# Designing an antibody Fv against a Streptomyces acyl carrier protein

Target: MSIPPEYLPDSIDQVDPAAVLAMVSEVLGIDVPVDGTFIGHGGDSFNAVVLIFRIHEAWGVEMDLLTVLNSTPNGIIQALNAALAEIQR

Starting heavy and light variable domains, each numbered sequentially: VH: EVQLVESGGALVQPGRSLRLSCAASGFTFNEDSRHWVRQAPGKGLEWVSGISGLSSRTGYADSVKGRFTISRDNAKNSLYLQVNSLRAEDTALYYCVKTDVGHDYPSRELIVRDYWGQGTLVTVSS VL: DIVMTQFPLSLPVTPGEPASISCRSSQSLSSLAGFSLLDWYLQKPGQSPQLLIYLGSIRASGVPDRFSGSGSGTDFTLKISRVEAEDVGVYYCMQSIGPRTFGQGTRLEIK

A model of the two together, with the target as the first chain:
């Protein structure tokens, strides 16, 4: 039985935290920890737009600009996982 | 630099299947979405299907939904399109497409590049 | 599906003169982040399409600054400040807020 991918429940729709940390670090040009807000790490709205676009390309999820700016990398991970769960419904 | 090479196109009868492939090289990131876009002879561009970089999220044009299946293998830098139950209207040149978004850190400018292969031709004819 | 409508479909231009191509979508293309998910492509004769403008207004790498994109919501414009012979081809707008769709294309020709 071959089921198209869009019909399979995907228990792996939890994002890899290391992938998110690597992406945030690359966008900001520094190694970031899981804490400290995006703005607190020196990110601005330009960096946030780049990250939002890369997240959309990687996971098909659209993040809100203010959410990204004011979130820690952990907060971004949590928001992304929540958004993926909503799309699955 | 970045190269995308499509293969697998052929002349086939209606109702048959093909597997299209796109081999990518010249980059280290597999985070970007990948897409198939087709162009019938003398016609415009039609997006066919897309797949996210790091999740199993896929999308299909209504005209191919249920018949076509997109997949990717990031370890091999390859994108695939299984095209089943082919119809005459599926006759087209099929392009593999990738868009890179980055930025130049010192100048703070977005750097956006797209990459298209040369296409692989699918002809569906009785 | 989001319908993308381009006008004009045919655009003869005198070299050195400006050109303007319009694209209208059946739905707003504004993202939650506030940018427009609208791209412009050029397909030169005998070539694969190439990206010109990204996110409504950002020029892709290597695209001359005589190309500019503007607009928001449902109405978008691609402008060429001075048309050159190398600009001949078919221009497409494309939306990516939903399953991607292209406009019909605008054929730009030197008259």
């Amino acid at each position: 039985m071959s089921i198209p991918p869009e019909y399979l429940p995907d228990s792996i729709d939890q994002v890899d935290p290391a992938a998110v940390l690597a992406m945030v670090s690359e966008v900001l040009g520094i190694d970031v920890p899981v804490d400290g807000t995006f703005i607190g790490h020196g990110g601005d709205s330009f960096n946030a737009v780049v990250l939002i676009f890369r997240i959309h390309e990687a996971w098909g999820v659209e993040m809100d600009l203010l959410t990204v700016l004011n979130s820690t990398p952990n907060g971004i991970i949590q928001a992304l996982n929540a958004a993926l769960a909503e799309i699955q419904r | 630099e970045v190269q995308l090479v499509e293969s697998g196109g052929a002349l086939v009868q209606p109702g048959r299947s093909l597997r299209l492939s796109c081999a990518a090289s010249g980059f280290t990131f597999n985070e970007d979405s990948r897409h198939w876009v087709r162009q019938a002879p003398g016609k415009g561009l039609e997006w066919v299907s897309g797949i996210s970089g790091l999740s199993s999220r896929t999308g299909y044009a209504d005209s191919v939904k249920g018949r076509f299946t997109i997949s990717r293998d990031n370890a091999k830098n390859s994108l695939y399109l299984q095209v089943n139950s082919l119809r005459a209207e599926d006759t087209a040149l099929y392009y593999c497409v990738k868009t890179d978004v980055g930025h130049d850190y010192p100048s703070r400018e977005l750097i956006v590049r797209d990459y298209w292969g040369q296409g692989t031709l699918v002809t569906v004819s009785s | 599906d989001i319908v993308m409508t381009q006008f004009p479909l045919s655009l003869p231009v005198t070299p050195g003169e400006p050109a303007s191509i319009s694209c209208r979508s059946s739905q707003s293309l504004s993202s939650l982040a506030g940018f427009s998910l609208l791209d412009w492509y050029l397909q030169k004769p005998g070539q694969s399409p190439q990206l010109l403008i990204y996110l409504g207004s950002i020029r892709a790498s290597g695209v001359p600054d005589r190309f500019s994109g503007s607009g928001s919501g449902t109405d978008f414009t691609l402008k060429i400040s001075r048309v050159e012979a190398e600009d001949v081809g078919v221009y497409y707008c494309m939306q990516s807020i939903g399953p991607r769709t292209f406009g019909q294309g605008t054929r730009l020709e030197i008259k």

Every structure and binding outcome here is a prediction, with no measured affinity behind it.

## Heavy serine 52 to glutamine and arginine 57 to leucine

Neither CDR-H2 residue has a stable hold on the target, so what do these swaps do? Together they are predicted to be harmless. The candidate's position on the target is uncertain, and the starting sequence remains the working design.

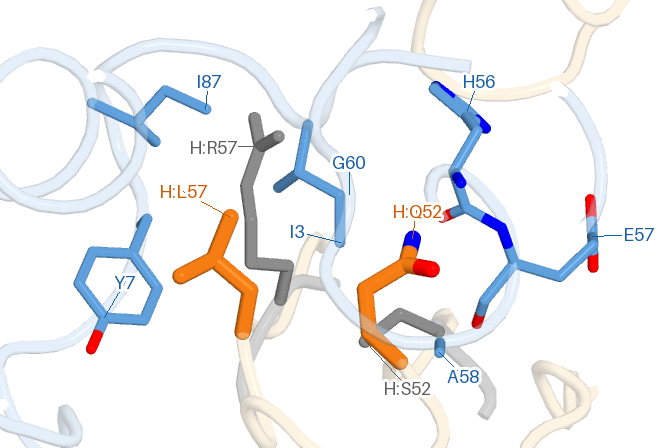
Heavy Gln52 and Leu57 near target His56, Glu57 and Ala58, with old side chains gray, new ones orange and target residues blue. The close-ups each come from a single predicted structure, whose polar contacts are dashed; the text goes by what most predictions agree on, which may be fewer bonds.

## Heavy glycine 53 to aspartate and arginine 57 to glutamate

What happens when two CDR-H2 residues without lasting target contacts turn acidic? The candidate is a poorer predicted binder. It has no reliable pose, so repulsion from this acid-rich target is only a possible explanation.

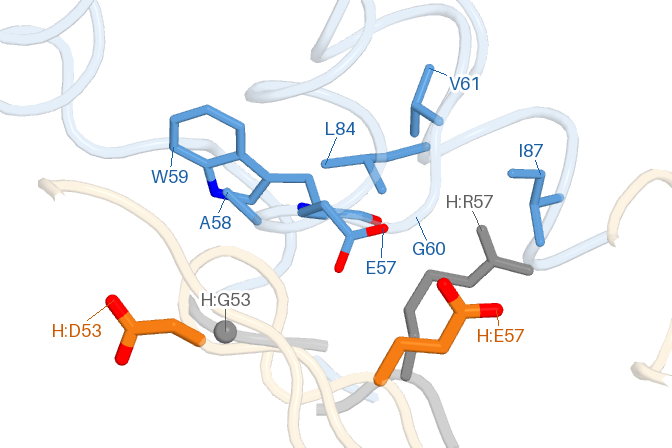
Heavy Asp53 and Glu57, overlaid on the earlier pose near target Glu57, Ala58 and Trp59.

## Heavy serine 55 to alanine and threonine 58 to leucine

Neither CDR-H2 hydroxyl consistently meets the target, so how does the loop fare without them? The swaps are predicted to be harmful. No dependable binding geometry emerges to show why.

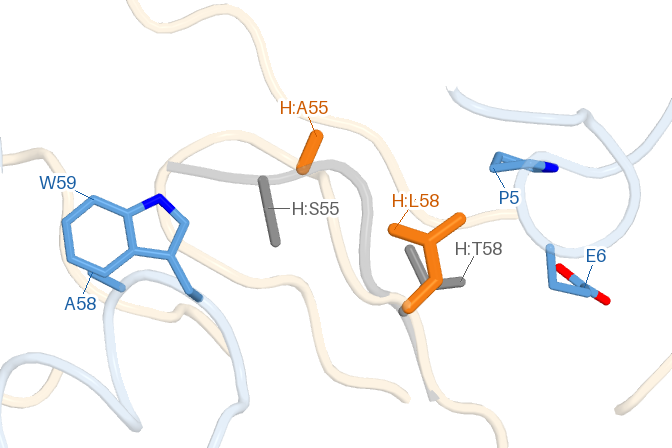
Heavy Ala55 and Leu58, overlaid on the earlier pose near target Ala58 and Trp59.

## Heavy serine 52 to glutamate and arginine 108 to isoleucine

These CDR-H2 and CDR-H3 residues lack regular target partners. What follows from replacing both? The result is a poorer predicted binder. Both swaps make the antibody more negative, which may suit an acidic target badly, but the pose is too uncertain to tell.

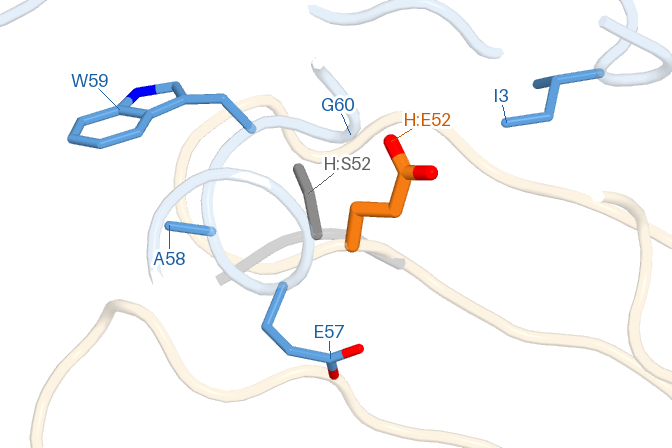
Heavy Glu52 near target Glu57, Ala58 and Trp59.

## Heavy glutamate 31 to tyrosine

Glu31 in CDR-H1 makes no persistent target contact, so what does a ring do here? The swap is predicted to be harmless, and the working design stays unchanged.

In a shifted pose, Tyr31 rests against target Met23 and forms a backbone-to-backbone hydrogen bond with target Ala58. The backbone of heavy Val101 bonds to target Arg54. New contacts alone evidently do not guarantee a predicted gain.

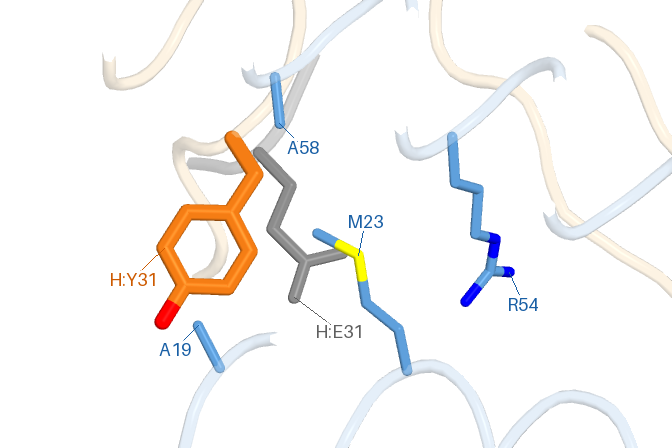
Heavy Tyr31 beside target Met23, Arg54 and Ala58.

## Heavy glycine 53 to leucine and serine 56 to alanine

How does CDR-H2 respond when two residues with no settled target contact become more hydrophobic? The pair is predicted to be harmful. The candidate cannot be placed with confidence. Both replacements of Gly53 accompany a decline, so the loop may need glycine's flexibility, though neither is tested alone.

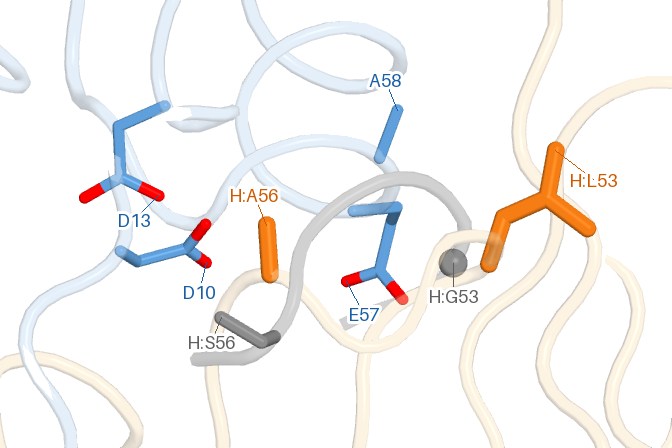
Heavy Leu53 and Ala56, overlaid on the earlier pose near target Asp13, Glu57 and Ala58.

## Heavy valine 112 to isoleucine

Val112 in CDR-H3 does not reliably reach the target. What difference does one more carbon make? The candidate is a better predicted binder and becomes the working design.

Ile112 meets target Phe53, which light Leu55 already touches in the starting design. The pose shifts: heavy Ser55 hydrogen-bonds to the backbone of target Trp59, while heavy Thr99 and Val101 settle against target Glu57 and Arg54, respectively. The longer side chain probably extends the hydrophobic cover over Phe53, helping to seat the antibody.

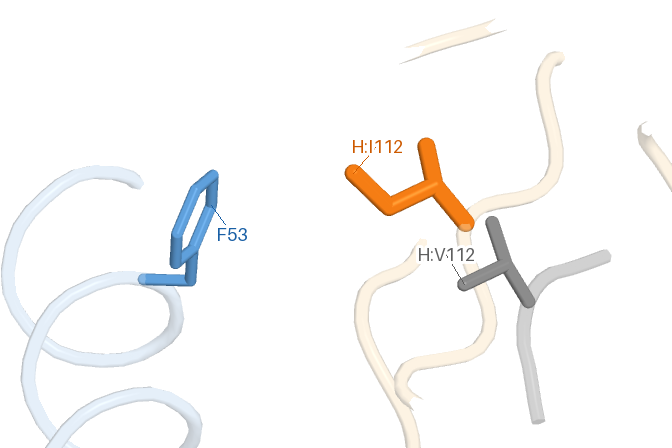
Heavy Ile112 beside target Phe53.

## Heavy serine 55 to leucine and tyrosine 105 to histidine

Ser55 now hydrogen-bonds to the backbones of target Ala58 and Trp59 and touches the latter. Tyr105, in CDR-H3, bonds to the backbone of target Val27 and leans on target Phe46. What does replacing both do?

It is predicted to be very harmful, and the pose becomes uncertain. Leucine lacks serine's hydroxyl and may crowd the loop, but histidine could also be responsible.

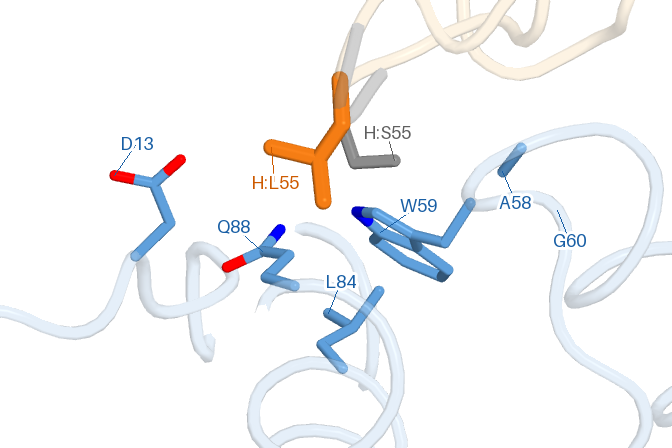
Heavy Leu55 near target Asp13, Ala58 and Trp59.

## Heavy serine 52 to isoleucine and tyrosine 105 to glutamate

Ser52 lies against target Trp59, and Tyr105 engages target Val27 and Phe46. How do these replacements fare? The candidate is a much poorer predicted binder, with no trustworthy pose. Isoleucine may be too bulky, or glutamate ill suited to hydrophobic neighbors.

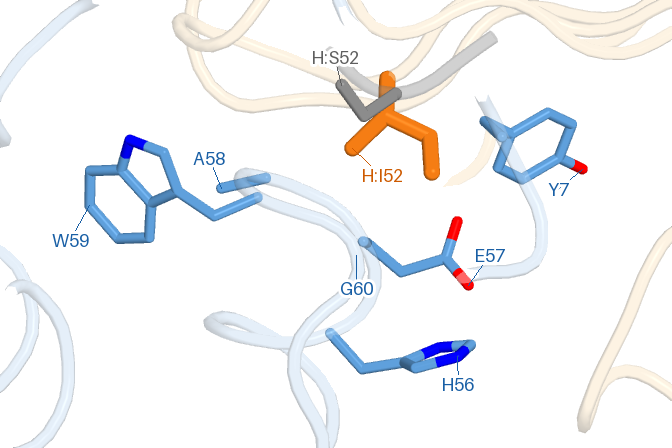
Heavy Ile52 near target Glu57, Ala58 and Trp59.

## Heavy glutamate 31 to tryptophan and tyrosine 105 to methionine

Glu31 now has a salt bridge to target Arg54 and a backbone bond to target Ala58, while Tyr105 still meets target Val27 and Phe46. What comes of exchanging them? The swaps are predicted to be helpful, and both enter the working design.

The pose shifts, and Trp31 spreads across target Ala22, Met23 and Arg54, keeping the backbone bond. Met105 only grazes target Val27, and the backbone of heavy Val101 gains a bond to target Arg54. The broad indole plausibly repays the lost salt bridge, although the swaps cannot be credited separately.

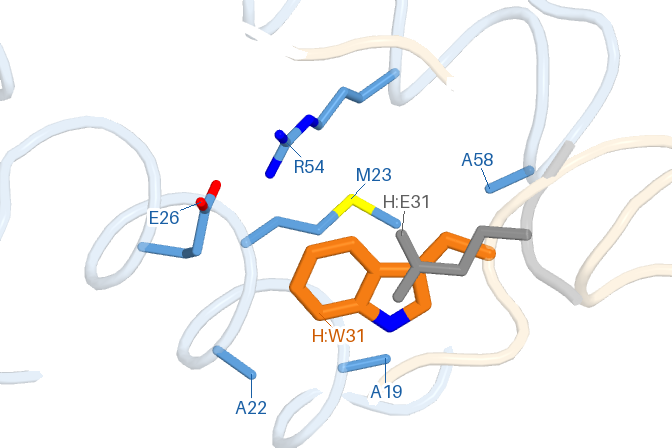
Heavy Trp31 beside target Ala22, Met23, Arg54 and Ala58.

## Heavy methionine 105 to leucine and aspartate 114 to threonine

Met105 just brushes target Val27, and Asp114 has no regular target partner. What is the effect of these CDR-H3 swaps? They yield a better predicted binder, and both are carried forward.

Leu105 lightly touches target Val27, Leu28, Gly29, Phe46 and Asn47, while Thr114 forms no lasting contact. These contacts explain little, but loop shape or reduced negative charge may contribute.

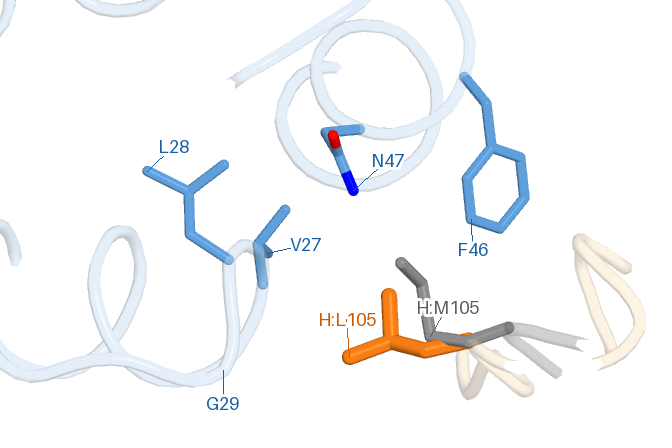
Heavy Leu105 near target Val27, Leu28, Gly29, Phe46 and Asn47.

## Heavy leucine 54 to serine and valine 101 to alanine

Leu54 sits against target Ala58 and Trp59, with a backbone bond to the former. Val101 touches target Phe53, Arg54 and Glu57, and its backbone bonds to Arg54. What happens when both shrink? The pair is predicted to be very harmful.

Both backbone bonds survive, and Ser54 adds a hydrogen bond to target Ala58 while still touching Trp59. However, Ala101 packs only against target Phe53, heavy Ser55 loses contacts, and heavy Trp31 trades target Ala22 for other neighbors. The added bond probably cannot replace the lost nonpolar bulk.

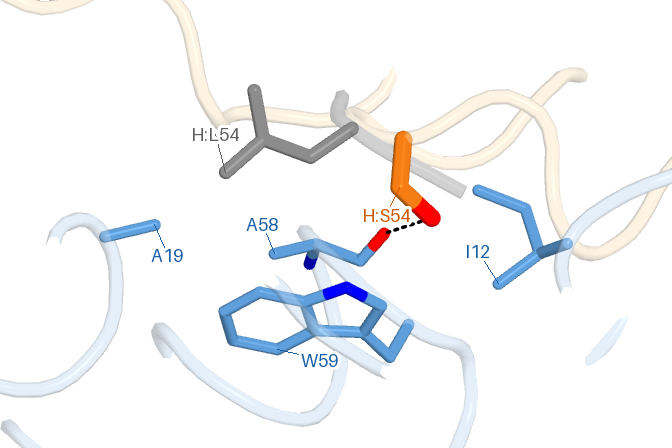
Heavy Ser54 beside target Ala58 and Trp59.

## Heavy aspartate 32 to tyrosine and serine 52 to threonine

Asp32 in CDR-H1 skims target Glu57, and Ser52 touches target Trp59. What do larger side chains bring? This candidate is a better predicted binder and takes over as the working design.

Tyr32 lies along target Arg54 and Glu57, hydrogen-bonding to the arginine, and Thr52 reaches both target Ala58 and Trp59. Heavy His103 moves its hydrogen bond from target Arg54 to Glu26, and heavy Val101 leaves target Glu57. Removing an acid beside an acid may help, as may threonine's added methyl group.

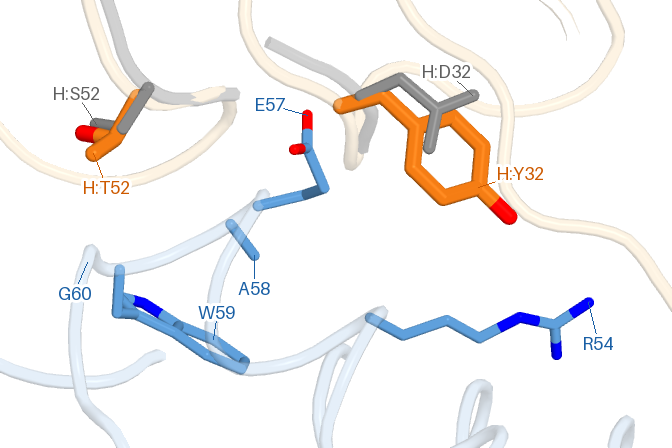
Heavy Tyr32 and Thr52 beside target Arg54, Glu57, Ala58 and Trp59.

## Heavy tryptophan 31 to tyrosine and histidine 103 to tyrosine

Trp31 covers target Ala22, Met23 and Arg54. His103, in CDR-H3, bonds to target Glu26 and touches Val27, Phe46 and Val50. How does tyrosine serve at both positions? The outcome is a much poorer predicted binder.

Tyr31 bonds to target Arg54 but misses Ala22. Tyr103 bonds to target Asn47 but gives up Glu26 and Val27. Heavy Phe29, Tyr32 and Thr52 also lose contacts, suggesting a wider disturbance of the fit.

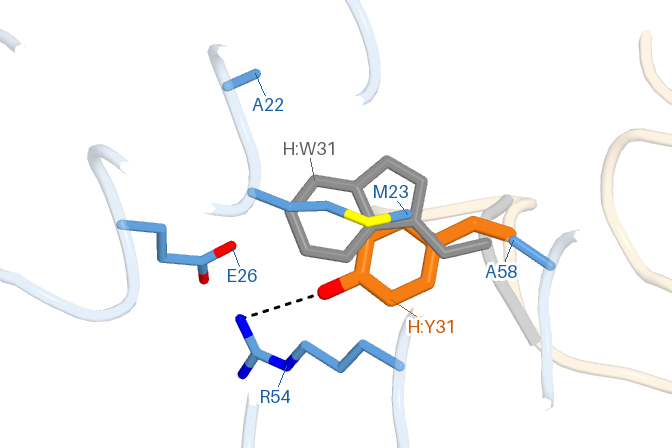
Heavy Tyr31 near target Ala22, Met23, Glu26 and Arg54.

## Heavy tryptophan 31 to tyrosine

What happens if only Trp31, with its contacts to target Ala22, Met23 and Arg54, changes? This swap alone is predicted to be very harmful.

Tyr31 retains target Met23 and the backbone bond to Ala58 but no longer packs against Ala22 or Arg54. Heavy His103 switches its bond from target Glu26 back to Arg54. A single ring seems too small to span this patch, consistent with tyrosine's earlier failure to improve on glutamate.

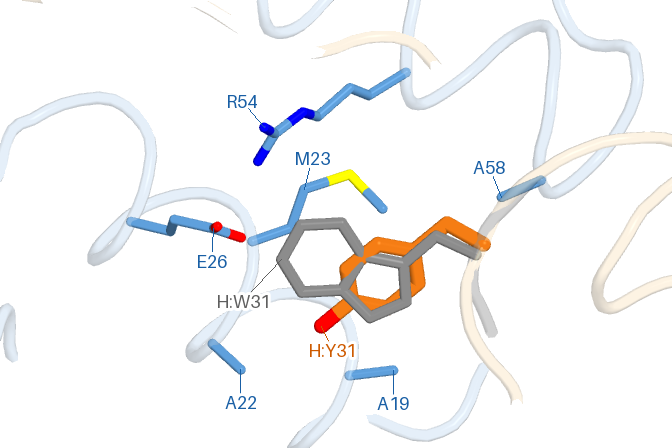
Heavy Tyr31 near target Ala22, Met23, Arg54 and Ala58.

## Heavy serine 56 to glycine and histidine 103 to tyrosine

Ser56 hydrogen-bonds to target Asp13 through its backbone and side chain, while His103 engages target Glu26, Val27, Phe46 and Val50. What do these swaps do? They make a much poorer predicted binder.

Gly56 lets go of the target, and Tyr103 keeps only Val27 and Val50. Despite some gains elsewhere, heavy Phe29 and Trp31 lose contacts too. Losing the bonds to both target acids is a likely cause.

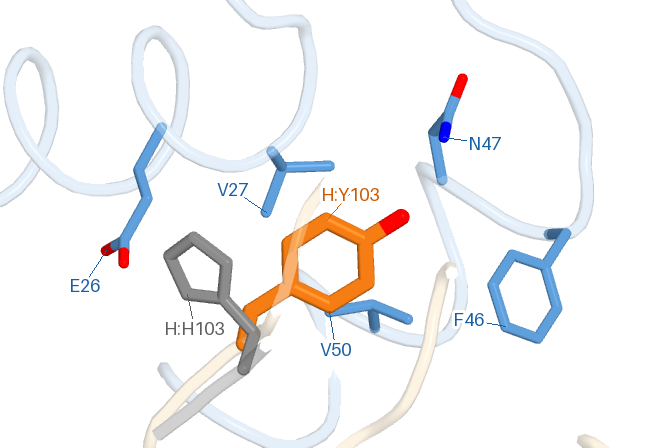
The heavy histidine 103 to tyrosine swap near target Glu26, Val27, Phe46 and Val50, with the old binder overlaid on the new pose.

## Heavy tryptophan 31 to tyrosine and glutamate 109 to lysine

Trp31 spans target Ala22, Met23 and Arg54, while Glu109 in CDR-H3 grazes target Phe46. How does this combination fare? It is predicted to be very harmful.

Tyr31 bonds to target Glu26 and Arg54 but again misses Ala22, and Lys109 remains peripheral. Heavy Tyr32 loses its bond to target Arg54, and heavy His103 its bond to target Glu26. Losing tryptophan could account for the decline, leaving lysine's effect unknown.

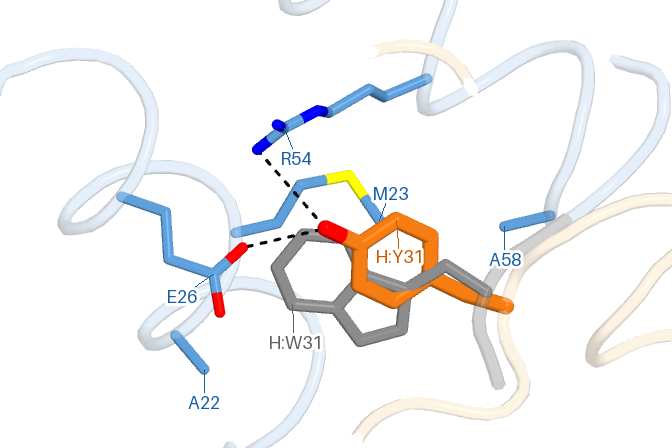
Heavy Tyr31 near target Met23, Glu26, Arg54 and Ala58.

## What the predictions favor for this target

The best design carries heavy Trp31, Tyr32, Thr52, Leu105, Ile112 and Thr114. It is a much better predicted binder than the start, with a confidently modelled interface.

Its sequence: VH: EVQLVESGGALVQPGRSLRLSCAASGFTFNWYSRHWVRQAPGKGLEWVSGITGLSSRTGYADSVKGRFTISRDNAKNSLYLQVNSLRAEDTALYYCVKTDVGHDLPSRELIIRTYWGQGTLVTVSS VL: DIVMTQFPLSLPVTPGEPASISCRSSQSLSSLAGFSLLDWYLQKPGQSPQLLIYLGSIRASGVPDRFSGSGSGTDFTLKISRVEAEDVGVYYCMQSIGPRTFGQGTRLEIK

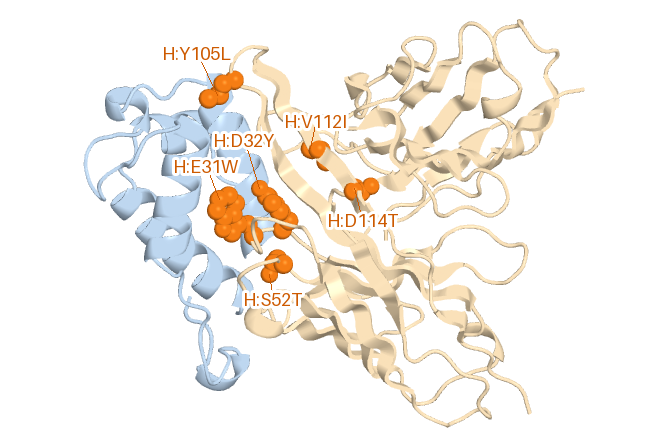
The final complex, with the target pale blue, the binder pale orange and side chains that differ from the start shown as orange spheres.

The predictions favor hydrophobic side chains around target Phe53, supplied by heavy Val101, Leu110 and Ile112 and light Leu32, Phe35, Leu37 and Leu55. They also favor tryptophan at heavy 31, spanning target Ala22, Met23 and Arg54. Single swaps support Ile112 and Trp31 directly, while the remaining preferences rest on paired swaps or modelled contacts.

Along target Glu57 to Trp59, the favored CDR-H2 has compact Thr52, Gly53 and Ser55 around a nonpolar Leu54, with backbone hydrogen bonds holding it in place. Heavy Tyr32 lies across target Arg54 and Glu57. The target's acids find complementary partners: heavy Ser56 for Asp13, heavy His103 for Glu26, heavy Arg108 for Asp44, and heavy Ser33 and light Arg100 for Glu57.

The predictions discourage replacing heavy Trp31 with tyrosine and, less directly, adding negative charge, enlarging heavy Gly53 or Ser55, shrinking heavy Leu54 and Val101, or giving up the hydrogen bonds of heavy Ser56 and His103.